Client: The target is an RNA polymerase sigma factor 70 region 4 type 2 domain-containing protein from Actinomycetota.

Target sequence: MRAKVAQSHSKLRHMSEPKTLAEVLAALPDEERIILVMHYLRSMPPSEIAQKLGVPERSVTAVIAIGKARLSKALGL

Starting antibody Fv, numbered sequentially along each chain: VH: QVQLVQSGAEVKKPGSSVKVSCKASGGDFNKHEISWVRQAPGQGLEYLGWINPVDDNTKYNEKFKGRVTITADKSTSTAYMELSSLRSEDTAVYYCARSPFIIIPGASENYWGQGTMVTVSS VL: DVVMTQSPLSLPVTLGQPASISCRSSQSLPNTFFGTNLYWFQQRPGQSPRRLIYKVSNRDSGVPDRFSGSGSGTDFTLKISRVEAEDVGVYYCMQDQNDRTTFGQGTKLEIK

In silico complex, binder last:
Amino acid sequence: MRAKVAQSHSKLRHMSEPKTLAEVLAALPDEERIILVMHYLRSMPPSEIAQKLGVPERSVTAVIAIGKARLSKALGL
Amino acid sequence: QVQLVQSGAEVKKPGSSVKVSCKASGGDFNKHEISWVRQAPGQGLEYLGWINPVDDNTKYNEKFKGRVTITADKSTSTAYMELSSLRSEDTAVYYCARSPFIIIPGASENYWGQGTMVTVSS
Amino acid sequence: DVVMTQSPLSLPVTLGQPASISCRSSQSLPNTFFGTNLYWFQQRPGQSPRRLIYKVSNRDSGVPDRFSGSGSGTDFTLKISRVEAEDVGVYYCMQDQNDRTTFGQGTKLEIK
Repeated sequence: MRAKVAQSHSKLRHMSEPKTLAEVLAALPDEERIILVMHYLRSMPPSEIAQKLGVPERSVTAVIAIGKARLSKALGL
Repeated sequence: QVQLVQSGAEVKKPGSSVKVSCKASGGDFNKHEISWVRQAPGQGLEYLGWINPVDDNTKYNEKFKGRVTITADKSTSTAYMELSSLRSEDTAVYYCARSPFIIIPGASENYWGQGTMVTVSS
Repeated sequence: DVVMTQSPLSLPVTLGQPASISCRSSQSLPNTFFGTNLYWFQQRPGQSPRRLIYKVSNRDSGVPDRFSGSGSGTDFTLKISRVEAEDVGVYYCMQDQNDRTTFGQGTKLEIK
């Protein structure tokens, strides 16, 4: 069942959105992708990300907010 | 071409409030930070606070905490700074400025409004 | 808060001569993955401030190459290799390390 749905979405992507997660992440500026990877894949809180990258925490939370919206749109959610 | 246009000069009495607007044209309003800075006559720059319109997150300089409120209206691409309980020492030019969330070597943008003179006198 | 201290506060310079402005932070500003959050601004008489230098040493678009920034830790410097008449104004350093932006007091550059 899930494999058939995945194949169906793959065939339709040449004509319209949505994109895969990998495609969305690959299209981001490096600084945004790094933040989303640290937060979502490594479960790192915004304050720790800010400290490690040397950016204001407010910038981290803003990038996460934009990234969440982009991922929701790209995945058809 | 990004442009920040602020509201006109104001003369206020002590104890009143002032609200200065900063309308952004060009660029994506929702992908930038707006900050507020003031300058009293003959003095240096003094930071008031910032807002990120994407999530409405704000922070204020503790010197002004309780008297300053910063807001944004995404539908009009306009940020606002309101200062209450005005005193004569609040006489200053008030500036808005706009920056991307992440500043990296190689590319960056920083734009300033023209300034709004606020005069507080009895 | 991080206190930014500039010196000198007044800088008279002969046209064509170099100028140097020092900025010292009360706390070390770390050099991290995205660099160090130290910036320089110029305010010409009667004008809004404009950013000259971002991340210690990067010139903003349209800033002449006679302006350069350097430094690390607590000590930062803005240099003008040959001062021109249009360089008259006040120069500010600024840090933005911890969601708490602070400016130096300013250095007034004048032609003597």

Consultant: Every structure and every gain, loss or tie in binding described here is computed, not measured.

Client: If VH V54L/VL F33I were made, would binding suffer?

Consultant: Yes, predicted binding would suffer, so the starting design remains the template. VH V54 in CDR-H2 rests on target A62 and I66, and VL F33 in CDR-L1 on target I34 and L53. The candidate has no reliable bound structure. Reshaping these hydrophobic contacts may spoil their fit, but neither mutation can be singled out.

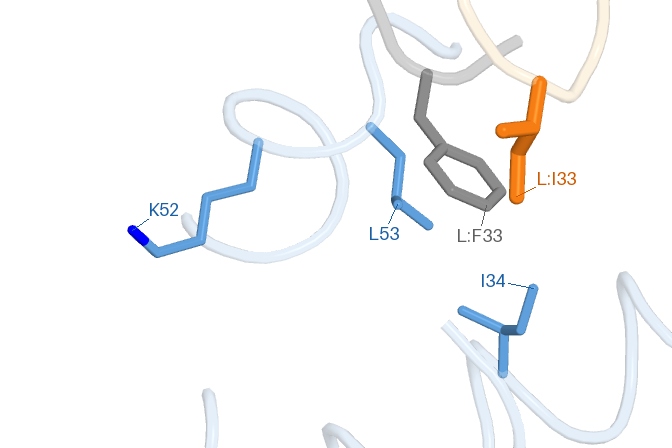
VL F33I is shown near target I34, K52 and L53, with the old side chain gray, the new one orange and target residues blue. Throughout, dashed lines are the polar contacts of just the one model drawn; the text goes by what most predictions agree on, which may be fewer bonds.

Client: Assess whether VL F33Y/T101V damages binding.

Consultant: It doesn't; predicted binding improves, and this becomes the template. VL Y33 keeps an aromatic ring against target I34 and L53. In CDR-L3, VL V101 only grazes target R58, as the threonine does. These essentially unchanged contacts do not explain the gain.

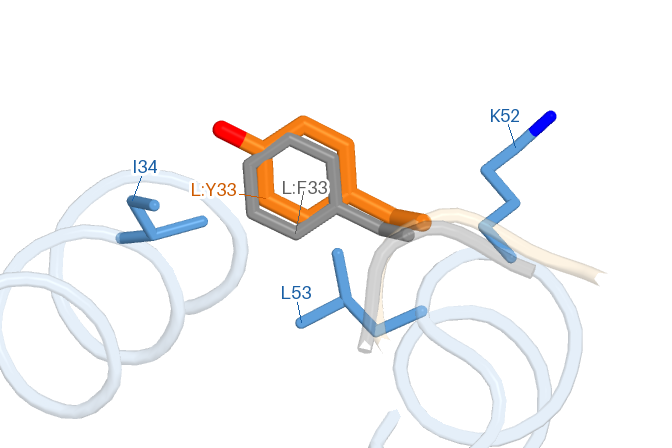
VL F33Y is shown beside target I34, K52 and L53.

Client: Does VH F101L strengthen or weaken the complex?

Consultant: Neither, by prediction, so the template stays. In CDR-H3, VH F101 lies against target S59, A62, V63 and I66. Leucine keeps the backbone hydrogen bond to S59 and the packing on A62 and V63. A smaller hydrophobic side chain seems sufficient if it covers the middle of this helical patch.

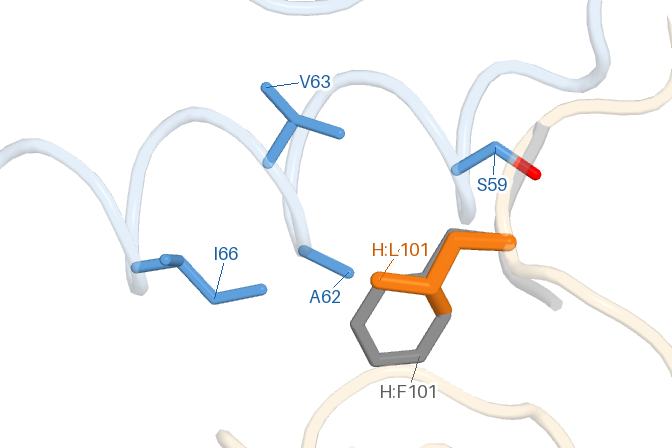
VH F101L is shown with target S59, A62, V63 and I66.

Client: Would VL T32Y/F34S bind any differently from the template?

Consultant: Yes, far more weakly in the prediction. In the template, VL T32 hydrogen-bonds to the backbone of target L53 and G54. VL F34 packs against target E31, L53 and V55 and pairs its backbone with L53. The candidate cannot be placed confidently. Crowding by tyrosine, loss of the phenyl ring, or both could be responsible.

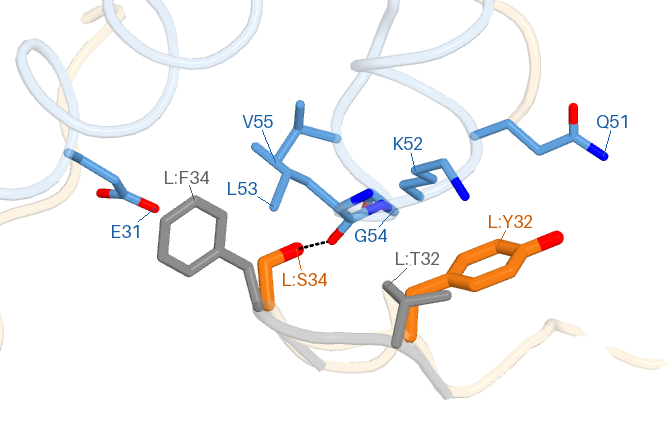
VL T32Y/F34S is shown with target E31 and Q51 through V55.

Client: After VH N52V, does binding go down?

Consultant: No, predicted binding goes up instead, and the mutation joins the template. VH N52 in CDR-H2 hydrogen-bonds to the backbone of target R58 and touches A62. Valine trades these contacts for packing against R58, while VH E33 stops packing there. Burying a polar amide costs energy, so a small nonpolar group may suit this spot better even without the hydrogen bond.

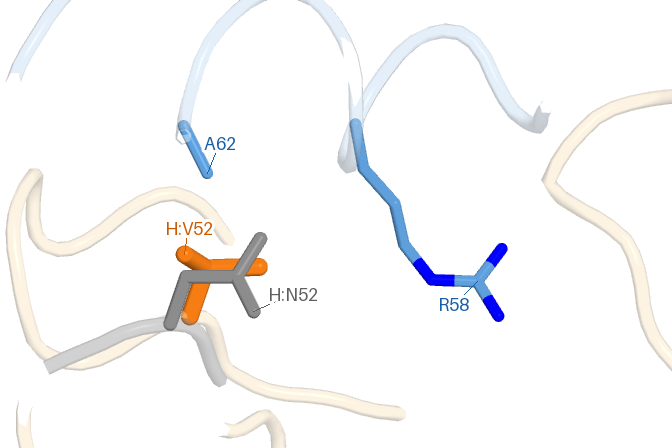
VH N52V is shown beside target R58 and A62.

Client: If VH K31W/D55Q were made, would binding suffer?

Consultant: Yes, it is expected to suffer. VH K31 in CDR-H1 sits near the like-charged target R70, whereas tryptophan packs against target E32, I66 and R70. VH D55 in CDR-H2 skims target T61, A62 and A65, whereas glutamine packs against them and hydrogen-bonds to T61 and A62. These apparently helpful contacts leave the decline unexplained.

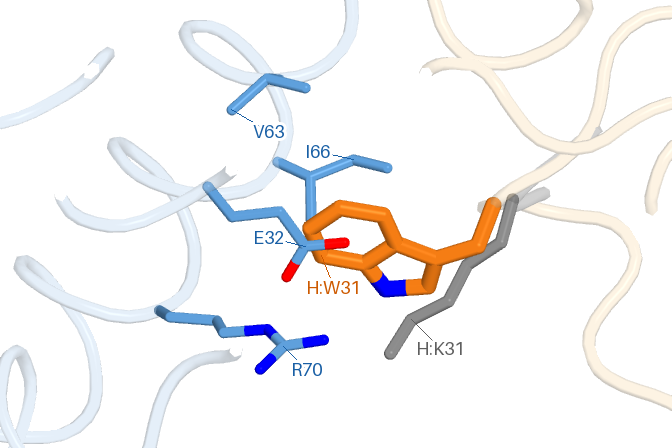
VH K31W is shown with target E32, V63, I66 and R70.

Client: Assess whether VH V54Y/VL F34I damages binding.

Consultant: It does; modelled binding suffers severely. In the template, VH V54 meets target A62 and I66, and VL F34 meets target E31, L53 and V55. No dependable complex emerges for the candidate. Tyrosine may be too bulky against the helix, or branched isoleucine may be a poor substitute for a flat ring.

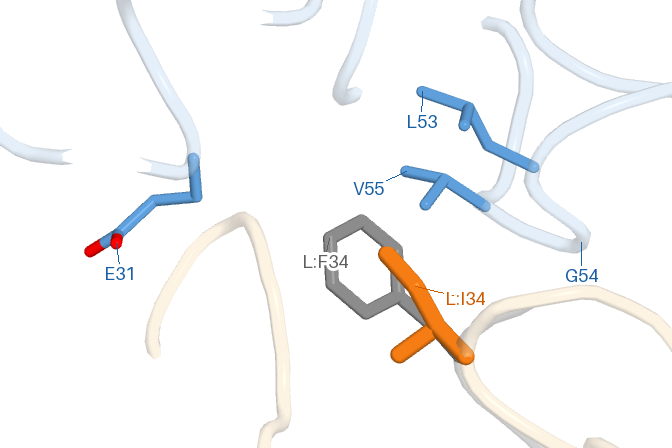
VL F34I is shown near target E31, L53, G54 and V55.

Client: Does VH W50E strengthen or weaken the complex?

Consultant: It weakens the predicted complex greatly. VH W50 in CDR-H2 lies against target R58. Glutamate keeps contact and adds a salt bridge, but VL D96 loses its own bridge to R58. Hydrogen bonds from VL T32 and VL D99 to the backbone of target G54 and E57, respectively, also disappear. With acidic partners already around it, this arginine probably benefits more from an aromatic face than from another carboxylate.

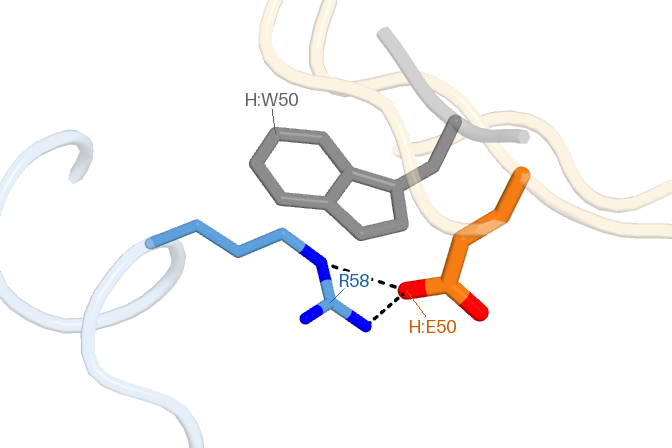
VH W50E is shown beside target R58.

Client: Would VH I102R/VL Y33F bind any differently from the template?

Consultant: Yes, more strongly by prediction, and both mutations enter the template. VH I102 in CDR-H3 packs against target E31, V55 and V63. Arginine only brushes the target, while neighboring VH I103 gains a backbone hydrogen bond to E31. The restored VL F33 keeps target L53, leaves I34 and forms a backbone hydrogen bond with K52.

Elsewhere, VH F101 gains packing on target V63 but loses its bond to S59, and VL F34 gives up target E31 and V55. The loops appear to settle differently, though the credit cannot be divided between the mutations.

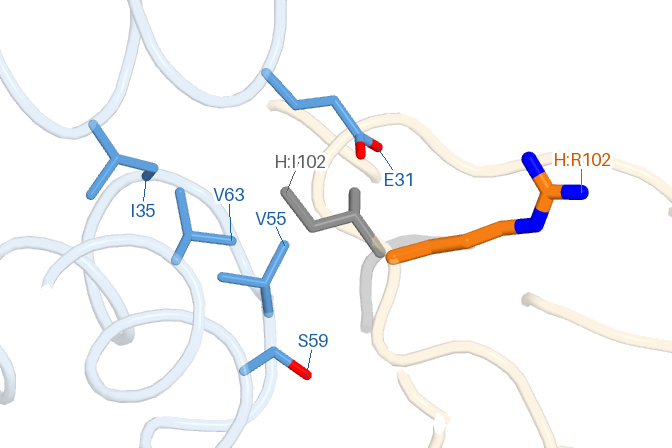
VH I102R is shown with target E31, I35, V55, S59 and V63.

Client: After VH I104G/VL T32N, does binding go down?

Consultant: Yes, computed binding goes down. VH I104 in CDR-H3 packs against target E31 and I34, and its backbone hydrogen-bonds to E31. Glycine scarcely reaches E31, and VH I103 loses its bond there too. VL N32 bonds to the backbone of target Q51, where threonine bonds to L53 and G54. A looser CDR-H3 and the shifted CDR-L1 bonding could each contribute.

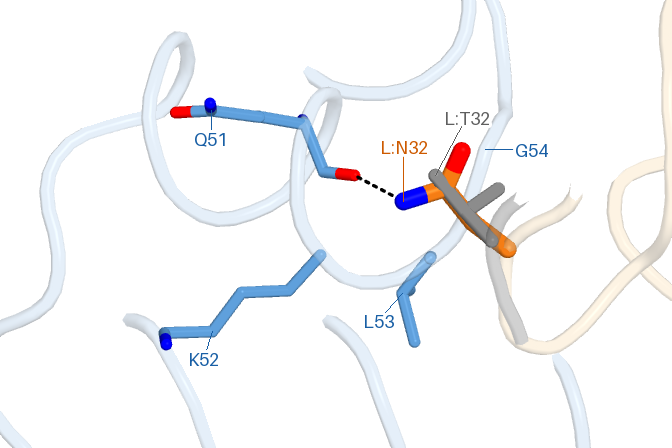
VL T32N is shown beside target Q51, K52, L53 and G54.

Client: If VH I103S were made, would binding suffer?

Consultant: Yes, predicted binding would suffer badly. VH I103 nestles among target E31, I35, V55, S59, V60 and V63. Serine retains only the V55 contact, and VH I104 also comes off target I34. This lone mutation suggests that the isoleucine anchors CDR-H3 in a largely hydrophobic patch that a small polar side chain cannot fill.

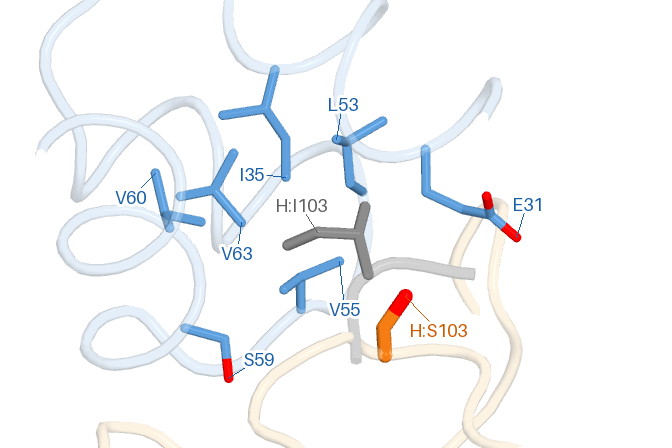
VH I103S is shown among target E31, I35, L53, V55, S59, V60 and V63.

Client: Assess whether VH R102I/I103V damages binding.

Consultant: It does; predicted binding suffers. VH I102 packs against target E31, which arginine only grazes, but VH V103 has no stable contact with the patch that isoleucine fills. VH I104 also loses its bond to target E31 and its packing on I34. Valine may be too short, or the reversal at VH 102 may reposition the loop.

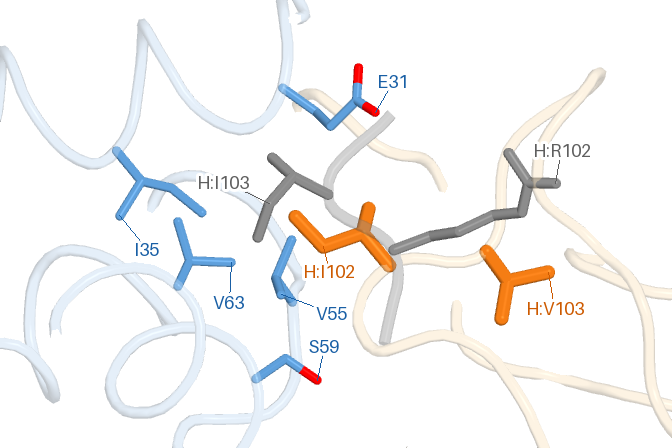
VH R102I/I103V is shown with target E31, I35, V55, S59 and V63, with the old binder laid onto the new pose.

Client: Does VH W50Y/VL D99W strengthen or weaken the complex?

Consultant: It weakens it sharply in the prediction. Both template residues press against target R58. VL D99 in CDR-L3 also forms a salt bridge with it and hydrogen-bonds to the backbone of target E57 and R58. The candidate's placement is uncertain, but removing that acid while shrinking the VH ring plausibly disrupts the arginine's surroundings.

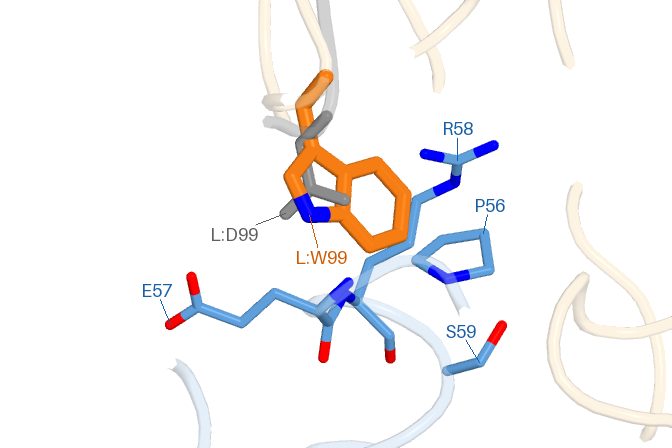
VL D99W is shown near target P56 through S59, with the candidate laid onto the template's pose.

Client: Would VH F101M/VL F33R bind any differently from the template?

Consultant: Yes, it is expected to bind more weakly. VH M101 keeps target S59 and A62 and reaches R58, but leaves V63 and I66. VL R33 makes no lasting contact, losing phenylalanine's packing on target L53 and backbone bond with K52. VH V54 and VH I104 lose packing too. Reduced hydrophobic coverage is a likely cause, through either mutation or both.

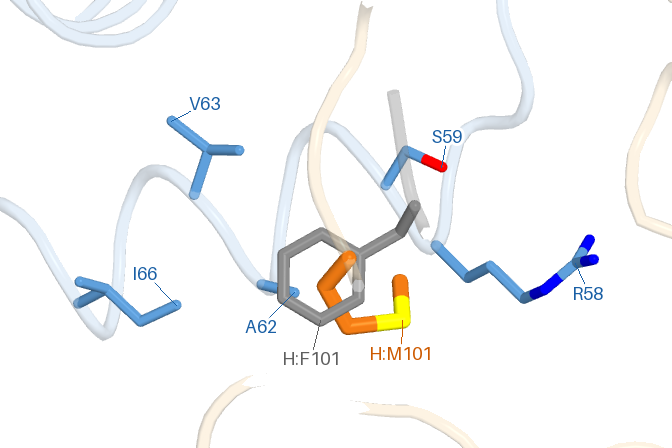
VH F101M is shown with target R58, S59, A62, V63 and I66.

Client: After VH V54I/VL D99S, does binding go down?

Consultant: Yes, predicted binding falls steeply. Isoleucine adds bulk where VH V54 meets target A62 and I66, and serine cannot reproduce the salt bridge from VL D99 to target R58. The missing charge is a reasonable suspect, but the candidate has no trustworthy bound structure, and the VH mutation may matter too.

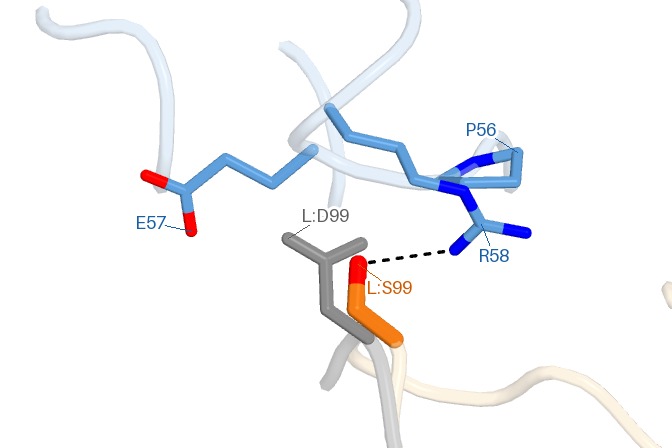
VL D99S is shown beside target P56, E57 and R58.

Client: If VH N57H/VL N37W were made, would binding suffer?

Consultant: Yes, modelled binding would suffer greatly. VH N57 in CDR-H2 lightly touches target R58 and T61, while VL N37 in CDR-L1 hydrogen-bonds to the backbone of target G54. The new contacts cannot be assigned reliably. Tryptophan may crowd this close approach to the target loop, although histidine's share is unknown.

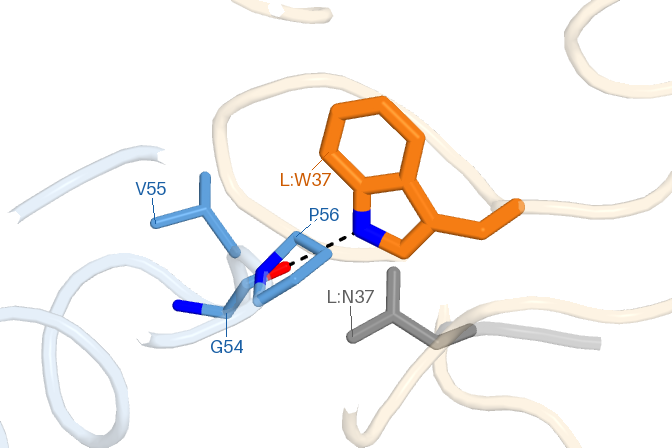
VL N37W is shown near target G54, V55 and P56.

Client: Assess whether VL D99Y damages binding.

Consultant: It does; predicted binding suffers heavily, and no convincing bound arrangement emerges. Tyrosine removes a negative charge near target E57, which might seem useful. However, it also removes the compact carboxylate that pairs with target R58 and suits the backbone of E57 and R58. Those interactions apparently outweigh any repulsion, and the ring may also be too large.

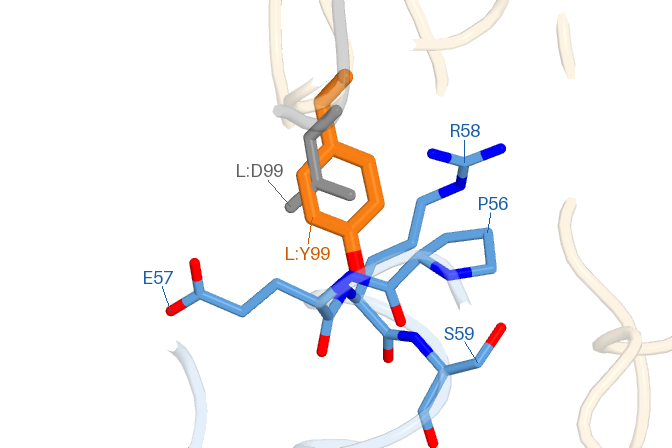
VL D99Y is shown near target P56 through S59, with the candidate laid onto the template's pose.

Client: Does VH F101R strengthen or weaken the complex?

Consultant: It weakens the predicted complex greatly. VH F101 spans target S59, A62, V63 and I66, whereas arginine packs only against A62. VH I104 also trades target I34 for D30. Given leucine's tolerance in an earlier template, the likely problem is placing a charge on a mostly nonpolar surface, more than losing the ring.

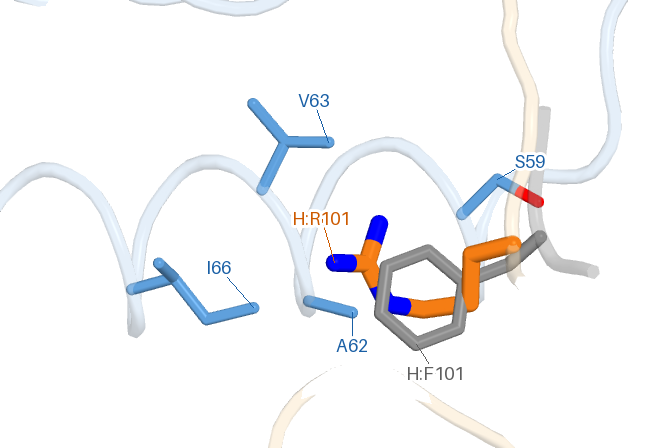
VH F101R is shown with target S59, A62, V63 and I66.

Client: Which design ranks best overall?

Consultant: The template carrying VH N52V/I102R and VL T101V, with VL F33 back as in the start. Its predicted binding is far better than the starting design's, and its modelled interface is moderately confident.

Its sequence is: VH: QVQLVQSGAEVKKPGSSVKVSCKASGGDFNKHEISWVRQAPGQGLEYLGWIVPVDDNTKYNEKFKGRVTITADKSTSTAYMELSSLRSEDTAVYYCARSPFRIIPGASENYWGQGTMVTVSS VL: DVVMTQSPLSLPVTLGQPASISCRSSQSLPNTFFGTNLYWFQQRPGQSPRRLIYKVSNRDSGVPDRFSGSGSGTDFTLKISRVEAEDVGVYYCMQDQNDRVTFGQGTKLEIK

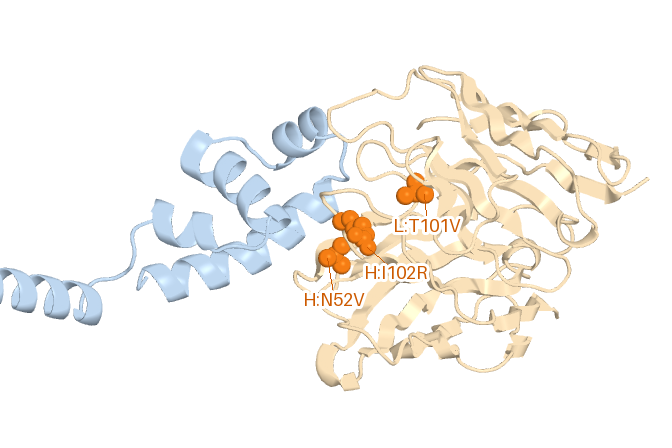
The whole final complex is shown with the target pale blue, the binder pale orange and side chains that differ from the start as orange spheres.

Client: What does this target want from a binder?

Consultant: Around target R58, the predictions favor a mixture of packing and charge: aromatic VH W50, small nonpolar VH V52, and the acids VH E33, VL D96 and VL D99. On the hydrophobic helix faces, they favor isoleucine at VH 103 and a nonpolar side chain such as phenylalanine or leucine at VH 101. The backbones of VH I103 and VH I104 bond to target E31, while VH R102 makes little contact.

Along target K52 to G54, they favor phenylalanines at VL 33 and 34, with small polar VL T32 and VL N37 bonding to the target backbone, joined by VL K55. Support for these CDR-L1 choices, and for keeping VH V54 and VH I104, comes only from paired mutations. The roles of VH E33, VL K55 and VL D96 rest on modelled contacts alone.

The predictions argue against an acid at VH 50, arginine at VH 101, a small polar residue at VH 103, and replacing VL D99. They also caution against adding bulk simply to gain contacts, since a more extensive interface can still rank lower.